# Fitting an antibody to a bacterial nucleoid-associated protein

The target is the bacterial nucleoid-associated protein IPV69_06990, or possibly one domain of it.

Target sequence: MPAMLAKARELQEKMKTMQEELVRRTVTAEAGGGMVEATCNGKMELVKLRIDKSKVDPNDTELIEDLTVAAVHAAQVKAANMAKAEMERIAGSLGLPPGVLPGM

Starting antibody Fv: VH: QVQLQQSGPGLVKPSQTLSLTCGISGDSKSIRYSAWNWLRQSPSRGLEWLGRTFPVTPKWNDYAVSMKSRITINPDTSRNQFSLQLNSVTPEDTAVYYCARIPFFIRPGYHDGIDVWGRGTLVTVSS VL: QSVLTQPPSASGTPGQRVTISCSGSSSIFEDNDINWYQQVPGKPPKLLIYYDNQRPSGVSDRFSGSKSGTSASLAISGLQSEDEADYYCEAKDRSLREAVFGGGTKLTVL

Modelled complex:
């Protein structure tokens, strides 16, 4: 019981530090073969969007909107996976079974 | 649903041009907002991606680096078709050729998987 | 030579779980998603898994994908005789704007 409480405290501290650091970590995904790129941080916040004007007609706003949604969604999935992997690493380092940590 | 129908000759002589056509049936948005690919498969080389065309930007195709000097993919949006031309073929170009789709934007779901494939066309390059 | 490496064969018996691996360089795996395809003899490939672990509509939940480090895995649970096929992993090489495939794994159901 006391050893479990000490591990629980250590887990809380590591998760707090990890969540604070996720804002600084980024992932990038693209849609349309690079026509749109989206970059999210580890909290799934969009931090950068790039549209390749040499490949996309700027007047085709329907295409740009659709590719942007696709790129952002893909980046958010990568960010969620990155955060989940970091949570699993922390739980494993403390000897906890997979899946004990709540989602982000 | 999108379906693909391939056509073209199954026998080509060395040094000639291999030409294949892929017809696309489906709704106009699914056709326009996809990438249309050619691939091939042989026992010695496995599954190889050759190139793709984009109906929204038909002047901007992607080709495999190994194929760039010999390959052309031509869209024909008025007929919902796209073609493959591979110049100066050798027996090493003998393969089953596939046309295929990547749905760069399809509602619902956005992904980069090759989700629709033609039946394949065996092309033999032989004297 | 394949940028992605798969075992040439795998086997299992009906009802068992089998896994098929796919490995590659860190540059391919860190920034790219892994897709998986099934090819039944005489037919074109069929998409099983995209974005490492997502199933298209109509693909059984007996198929699952995962990726860790420079390795990806396709798992097939409740193995059936119809699962006897070739399996390919695929990644996009974003620097070359190409798709690259593993050499394939022939799965035999005993």
């Amino acid at each position: 019981m006391p050893a479990m409480l000490a591990k629980a405290r250590e887990l809380q501290e590591k998760m707090k530090t990890m969540q604070e650091e996720l804002v600084r970590r980024t992932v990038t995904a693209e849609a349309g073969g690079g026509m749109v790129e989206a970059t999210c941080n580890g909290k799934m916040e969009l931090v950068k969007l790039r549209i390749d004007k040499s490949k996309v007609d700027p007047n085709d706003t329907e295409l740009i909107e659709d590719l942007t949604v696709a790129a952002v969604h893909a980046a958010q999935v990568k960010a969620a996976n990155m955060a989940k992997a970091e949570m699993e690493r922390i739980a494993g380092s403390l000897g906890l079974p997979p899946g004990v940590l709540p989602g982000m | 649903q999108v379906q693909l129908q391939q056509s073209g000759p199954g026998l080509v002589k060395p040094s000639q041009t291999l030409s294949l056509t892929c017809g696309i049936s489906g709704d106009s948005k699914s056709i326009r907002y996809s990438a249309w690919n050619w691939l091939r498969q042989s026992p010695s080389r496995g599954l190889e991606w050759l190139g793709r065309t984009f109906p929204v930007t038909p002047k901007w195709n992607d080709y495999a680096v190994s194929m760039k000097s010999r390959i052309t993919i031509n869209p024909d949006t008025s007929r919902n078709q796209f073609s493959l031309q591979l110049n100066s073929v050798t027996p090493e170009d003998t393969a089953v050729y596939y046309c295929a789709r990547i749905p760069f934007f399809i509602r619902p779901g956005y992904h980069d998987g090759i989700d629709v494939w033609g039946r394949g066309t065996l092309v033999t390059v032989s004297s | 030579q394949s940028v992605l490496t798969q075992p040439p064969s795998a086997s299992g018996t009906p009802g068992q779980r089998v896994t098929i691996s796919c490995s590659g360089s860190s540059s391919i795996f860190e920034d790219n998603d892994i897709n998986w395809y099934q090819q039944v003899p005489g037919k074109p490939p069929k998409l099983l898994i995209y974005y490492d672990n997502q199933r298209p509509s109509g693909v059984s939940d007996r198929f699952s994908g995962s990726k860790s480090g420079t390795s990806a895995s396709l798992a097939i649970s409740g193995l059936q005789s119809e699962d006897e096929a070739d399996y390919y992993c695929e990644a996009k090489d974003r620097s070359l704007r190409e798709a690259v495939f593993g050499g394939g794994t022939k799965l035999t159901v005993l």

The site combines a helical face (Glu62 to Asn81), nearby strands, and loops around Gly32 and Lys55. Antibody residues are marked HC (heavy chain) or LC (light chain) and numbered sequentially along each chain; unmarked residues are the target's. Every structure and outcome here is computed, not measured in a lab.

## Across the helical face

Problem: In round 1, does HC V56T with LC D31S favour complex formation?

Solution: Predicted binding is about the same, so the starting design remains the current lead. HC Thr56 keeps valine's contact with Met35 but loses Leu63, and LC Ser31 gives up a backbone hydrogen bond to Lys78. New contacts with Glu62 and Asp66 may compensate.

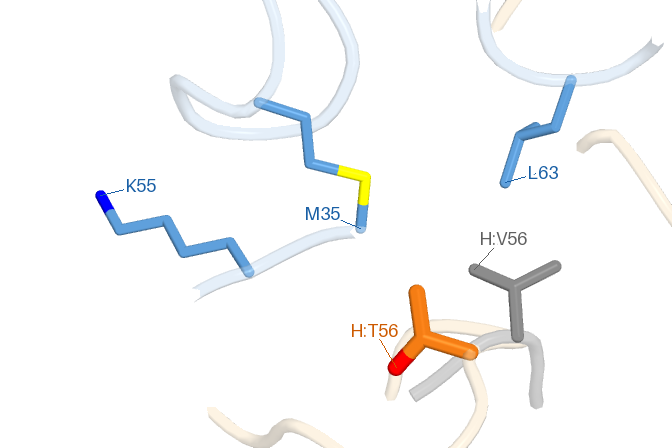
HC V56T near Met35, Lys55 and Leu63, with the old side chain gray, the new one orange and target residues blue. These views use one predicted model apiece and draw its polar contacts as dashes; the description keeps to bonds found in a majority of the models.

Problem: Does round 2's HC Y110G with LC R94L lose affinity?

Solution: Yes, predicted affinity falls. Glycine removes the ring lying against Val69 and Ala70, while leucine replaces an arginine touching Glu30. The variant has no reliable placement, and either substitution could be responsible.

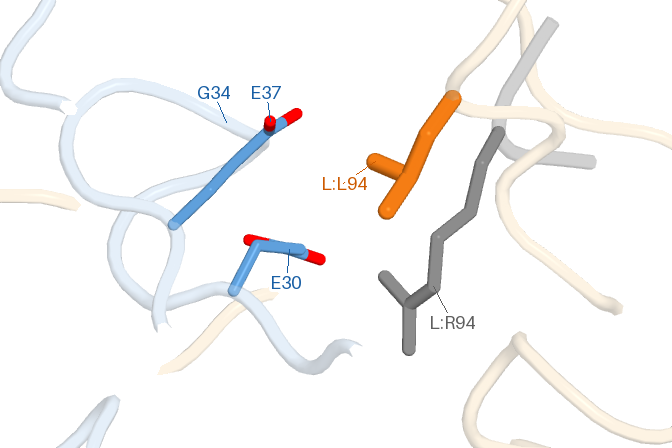
LC R94L near Glu30, Gly34 and Glu37.

Problem: Does HC R107Y with LC R97N reduce affinity in round 3?

Solution: Yes, modelled affinity decreases. Losing HC Arg107's salt bridge to Asp66 may outweigh removing LC Arg97's positive charge beside Lys55, though the new arrangement is uncertain.

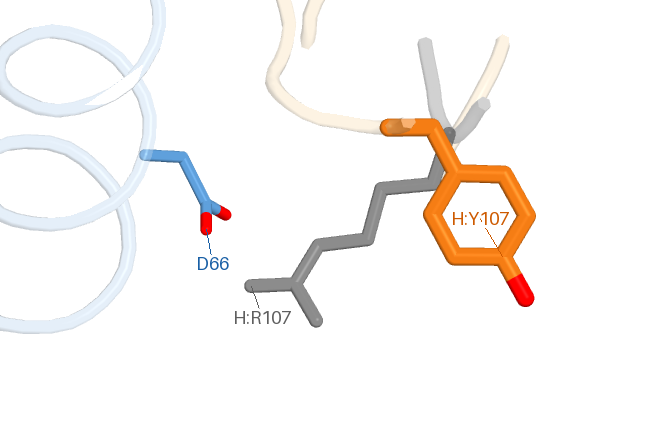
HC R107Y, overlaid on the earlier pose, near Asp66.

## The acidic patch and the glycine loop

Problem: Does round 4's HC Y33R/T57S do anything to binding?

Solution: Yes, it strengthens predicted binding and becomes the current lead. HC Tyr33 rested on Leu63; arginine instead forms salt bridges with Glu62 and Asp66, a natural match for this acidic patch, although HC Lys29 loses Glu62. HC Ser57 trades threonine's packing against Lys55 for a hydrogen bond to its backbone. Either change could explain the gain.

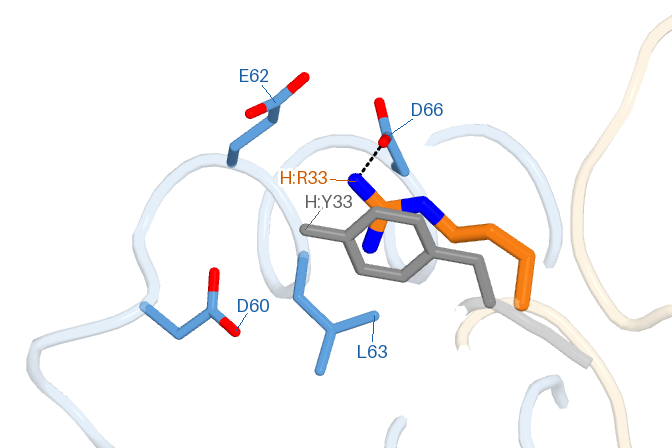
HC Y33R near Asp60, Glu62, Leu63 and Asp66.

Problem: In round 5, is complex formation favoured or disfavoured by HC F54P/F104I?

Solution: Strongly disfavoured, the prediction says. HC Phe54 covered Gly32, Gly33 and Met35, and HC Phe104 touched Gly32 and Leu67. Glycines leave backbone exposed, which flat rings may cover better than these replacements. No dependable pose emerges.

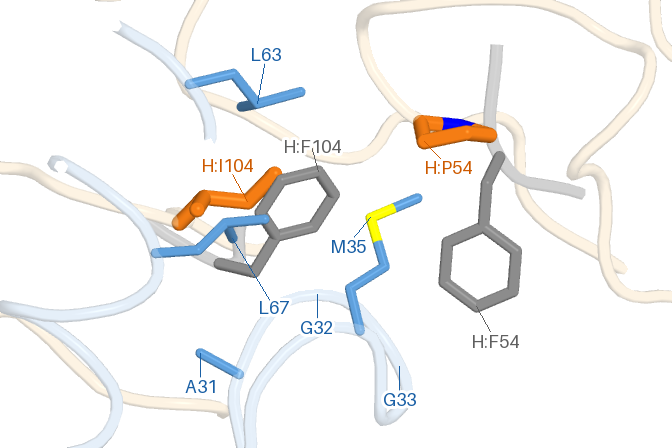
HC F54P/F104I near Gly32, Gly33, Met35 and Leu67.

Problem: Does the HC R52M/S57E variant of round 6 lose affinity?

Solution: Yes, predicted affinity drops sharply, leaving the pose unresolved. HC Arg52 only grazed Gly33, while HC Ser57 bonded to Lys55's backbone. Removing a positive charge and adding a negative one may suit this largely acidic site poorly.

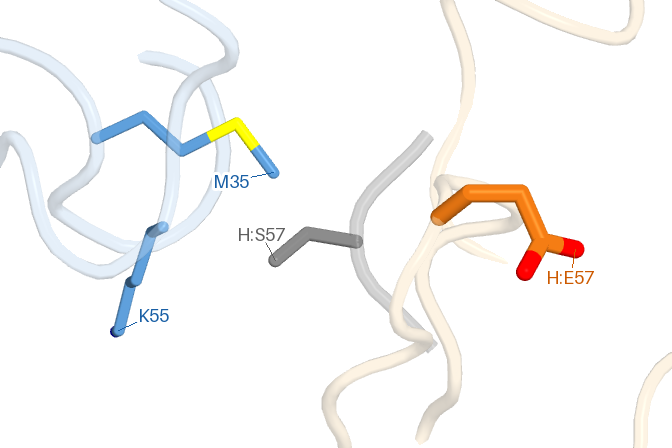
HC S57E, overlaid on the earlier pose, near Met35 and Lys55.

Problem: Does HC F54I/S57G reduce affinity in round 7?

Solution: Yes, computed affinity decreases. HC Ile54 keeps Gly32 but misses Gly33 and Met35, and HC Gly57 loses the hydrogen bond to Lys55. Hydrophobicity alone may not replace the ring's reach.

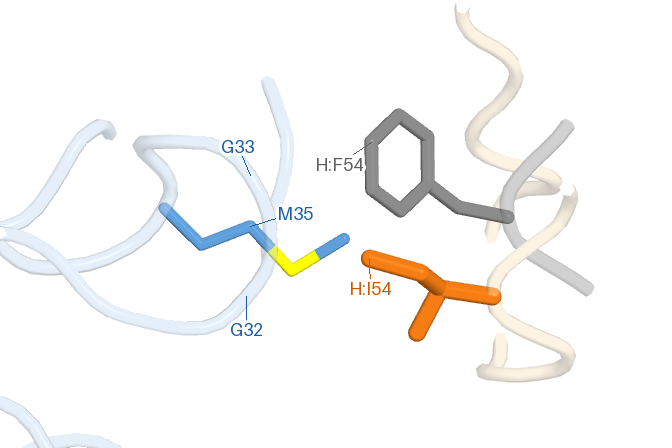
HC F54I near Gly32, Gly33 and Met35.

Problem: What does round 8's HC R32N/Y110W do to binding?

Solution: It weakens predicted binding. HC Trp110 adds Val69 to tyrosine's contacts with Ala70 and His73, but neutral HC Asn32 gives up the salt bridge to Asp60, possibly the greater cost.

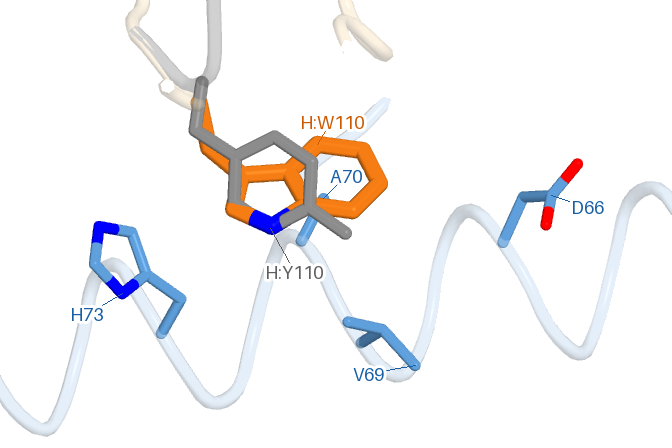
HC Y110W near Asp66, Val69, Ala70 and His73.

## The Lys55 loop and its surroundings

Problem: In round 9, does HC A35L/V56I/K59R favour complex formation?

Solution: Yes, it is predicted to, and this becomes the current lead. HC Leu35 reaches Gly32, where alanine made no lasting contact. HC Ile56 loses valine's hold on Met35 and Leu63, and HC 59 stays unengaged. Meanwhile HC Phe54 gains Leu63 and HC Pro58 settles against Lys55 and Val56. Repacking may explain the gain, despite the loss of the Asp60 salt bridge and HC Ser57's hydrogen bond.

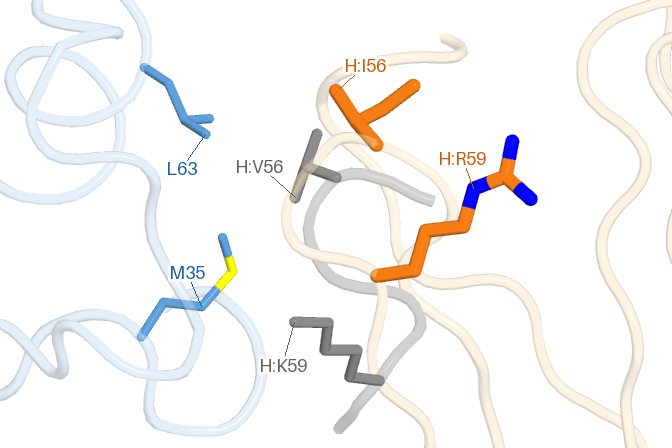
HC V56I/K59R near Met35 and Leu63.

Problem: Does round 10's HC W60G/F105R variant lose affinity?

Solution: Yes, a great deal in the model. HC Trp60 spanned Gly32, Gly33, Met35 and Lys55, also bonding to Lys55's backbone; glycine keeps almost none of this. HC Phe105 had no stable contact, and arginine only brushes Asp66 and Ala70. The antibody shifts, plausibly because it has lost an anchor.

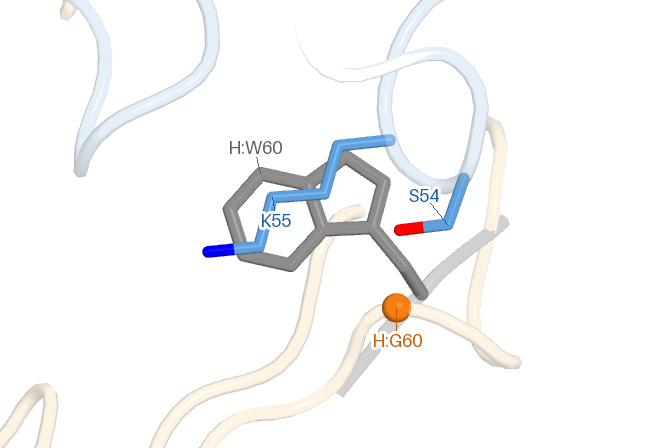
HC W60G near Ser54 and Lys55, with the old binder overlaid on the new pose.

Problem: Does HC I102L/I106L reduce affinity in round 11?

Solution: No, predicted affinity increases, making this the current lead. Neither leucine steadily touches the target, and HC 106 loses its contact with Val69. However, HC Lys29 gains a salt bridge to Asp66 and HC Phe105 now rests against that residue, suggesting an indirect effect through loop shape.

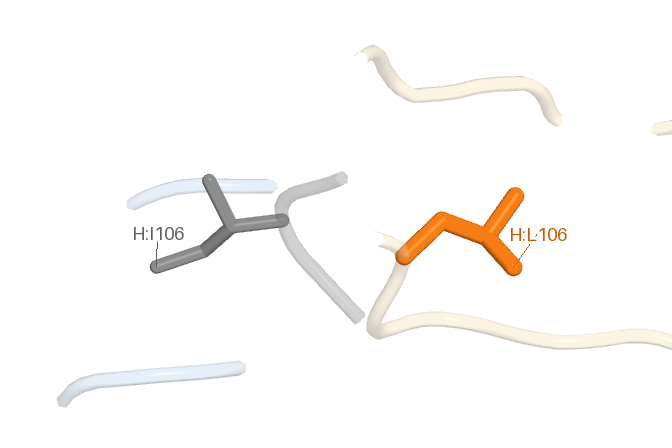
HC I106L, with the old binder overlaid on the new pose and no target residue close enough to draw.

Problem: Does round 12's HC P58G/W60G change binding at all?

Solution: Yes, it weakens modelled binding. HC Pro58's packing along Lys55, Val56 and Asp57 disappears, as does HC Trp60's grip on Met35 and Lys55. HC Ser57 and HC Arg59 gain hydrogen bonds to the target's backbone, apparently too little to compensate.

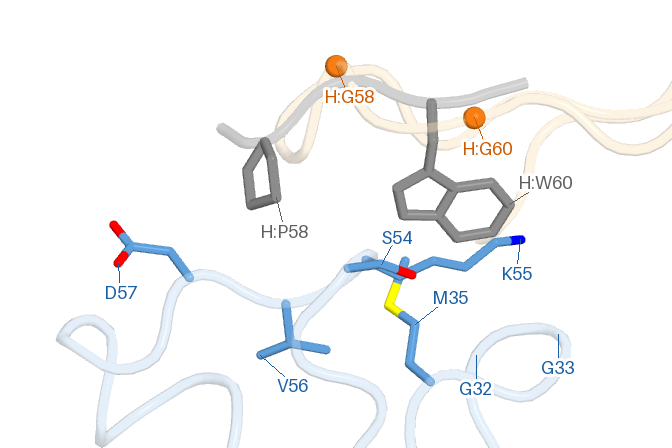
HC P58G/W60G near Met35, Lys55, Val56 and Asp57.

## The hydrophobic patch and the adjoining helix

Problem: In round 13, is complex formation favoured or disfavoured by HC F104W/Y110R?

Solution: Heavily disfavoured in the prediction, with no trustworthy pose. HC Phe104 sat among Gly32, Met35, Leu63 and Leu67, where tryptophan may be too bulky. Arginine may also be a poor substitute for HC Tyr110 against Val69, Ala70 and His73.

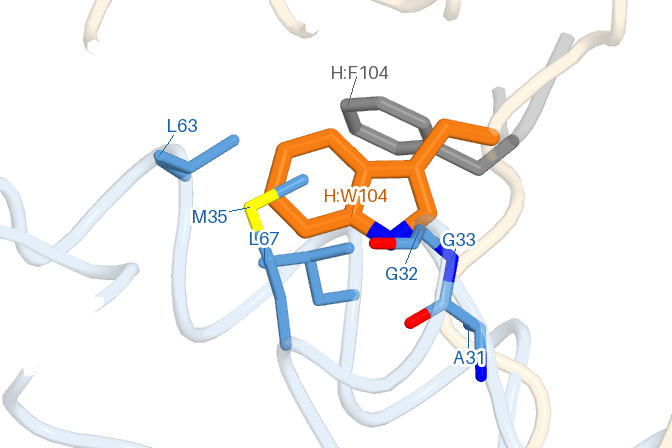
HC F104W, overlaid on the earlier pose, near Gly32, Met35, Leu63 and Leu67.

Problem: Does round 14's HC F54Y/S57R/F104Y variant lose affinity?

Solution: Yes, predicted affinity falls steeply. HC Tyr54 loses Leu63 and HC Tyr104 loses Met35, hinting that hydroxyls fit this greasy patch badly. HC Arg57, like serine, scarcely reaches Asp57. HC Lys29 also loses its salt bridges.

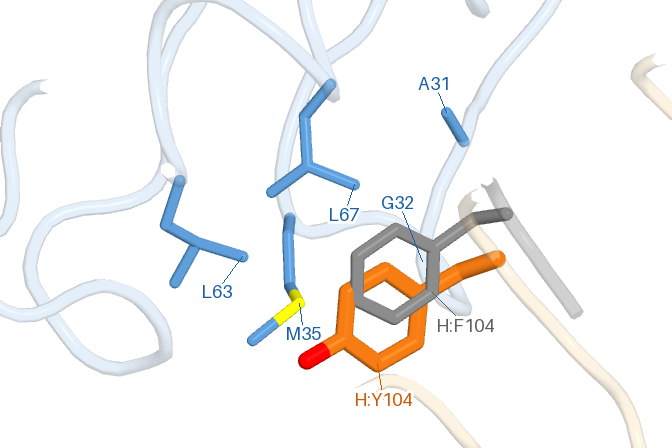
HC F104Y near Gly32, Met35, Leu63 and Leu67.

Problem: Does HC K29P/Y110R reduce affinity in round 15?

Solution: Yes, computed affinity decreases greatly. Proline cannot reproduce HC Lys29's salt bridges to Glu62 and Asp66, and HC Arg110 loses tyrosine's packing along the helix. Both losses probably contribute.

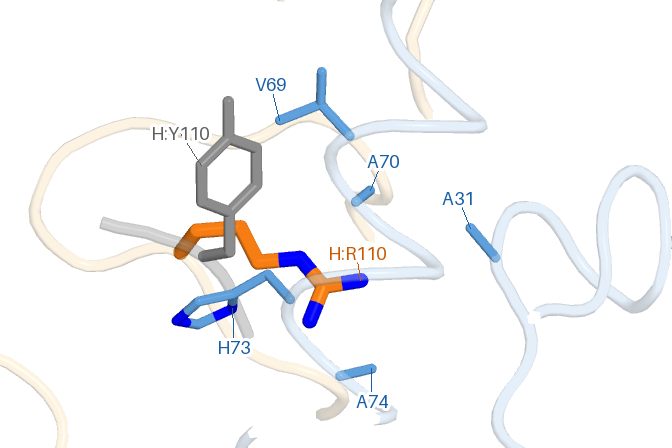
HC Y110R near Val69, Ala70 and His73.

## The whole interface

The best design comes from round 11 and carries HC Y33R/A35L/V56I/T57S/K59R/I102L/I106L. It is predicted to bind far better than the start, with a confidently modelled interface.

Final sequence: VH: QVQLQQSGPGLVKPSQTLSLTCGISGDSKSIRRSLWNWLRQSPSRGLEWLGRTFPISPRWNDYAVSMKSRITINPDTSRNQFSLQLNSVTPEDTAVYYCARLPFFLRPGYHDGIDVWGRGTLVTVSS VL: QSVLTQPPSASGTPGQRVTISCSGSSSIFEDNDINWYQQVPGKPPKLLIYYDNQRPSGVSDRFSGSKSGTSASLAISGLQSEDEADYYCEAKDRSLREAVFGGGTKLTVL

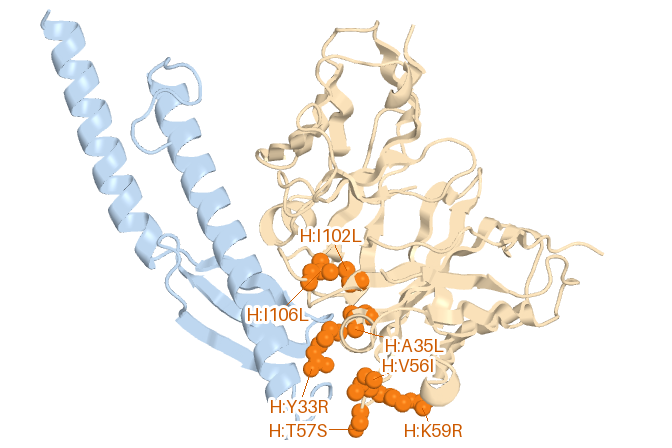
The final complex, with the target pale blue, the binder pale orange and side chains that differ from the start as orange spheres.

The predictions favour positive side chains at HC 29 and 33, facing Glu62 and Asp66. They favour phenylalanines at HC 54 and 104 on the patch around Met35 and Leu63, with HC Leu35 against Gly32. HC Pro58 and HC Trp60 hold the Lys55 loop, while HC Tyr110 covers Val69, Ala70 and His73. The unchanged light chain adds LC Arg94 against Glu37, LC Asp31 and LC Asp33 at Lys78, and LC Tyr51 along Ala74, Val77 and Asn81.

The predictions discourage glycine in place of contacting rings, resizing or adding hydroxyls to those phenylalanines, arginine at HC 110, and removing positive charge near the acidic patch. Because substitutions always came in groups, each of these preferences is an inference.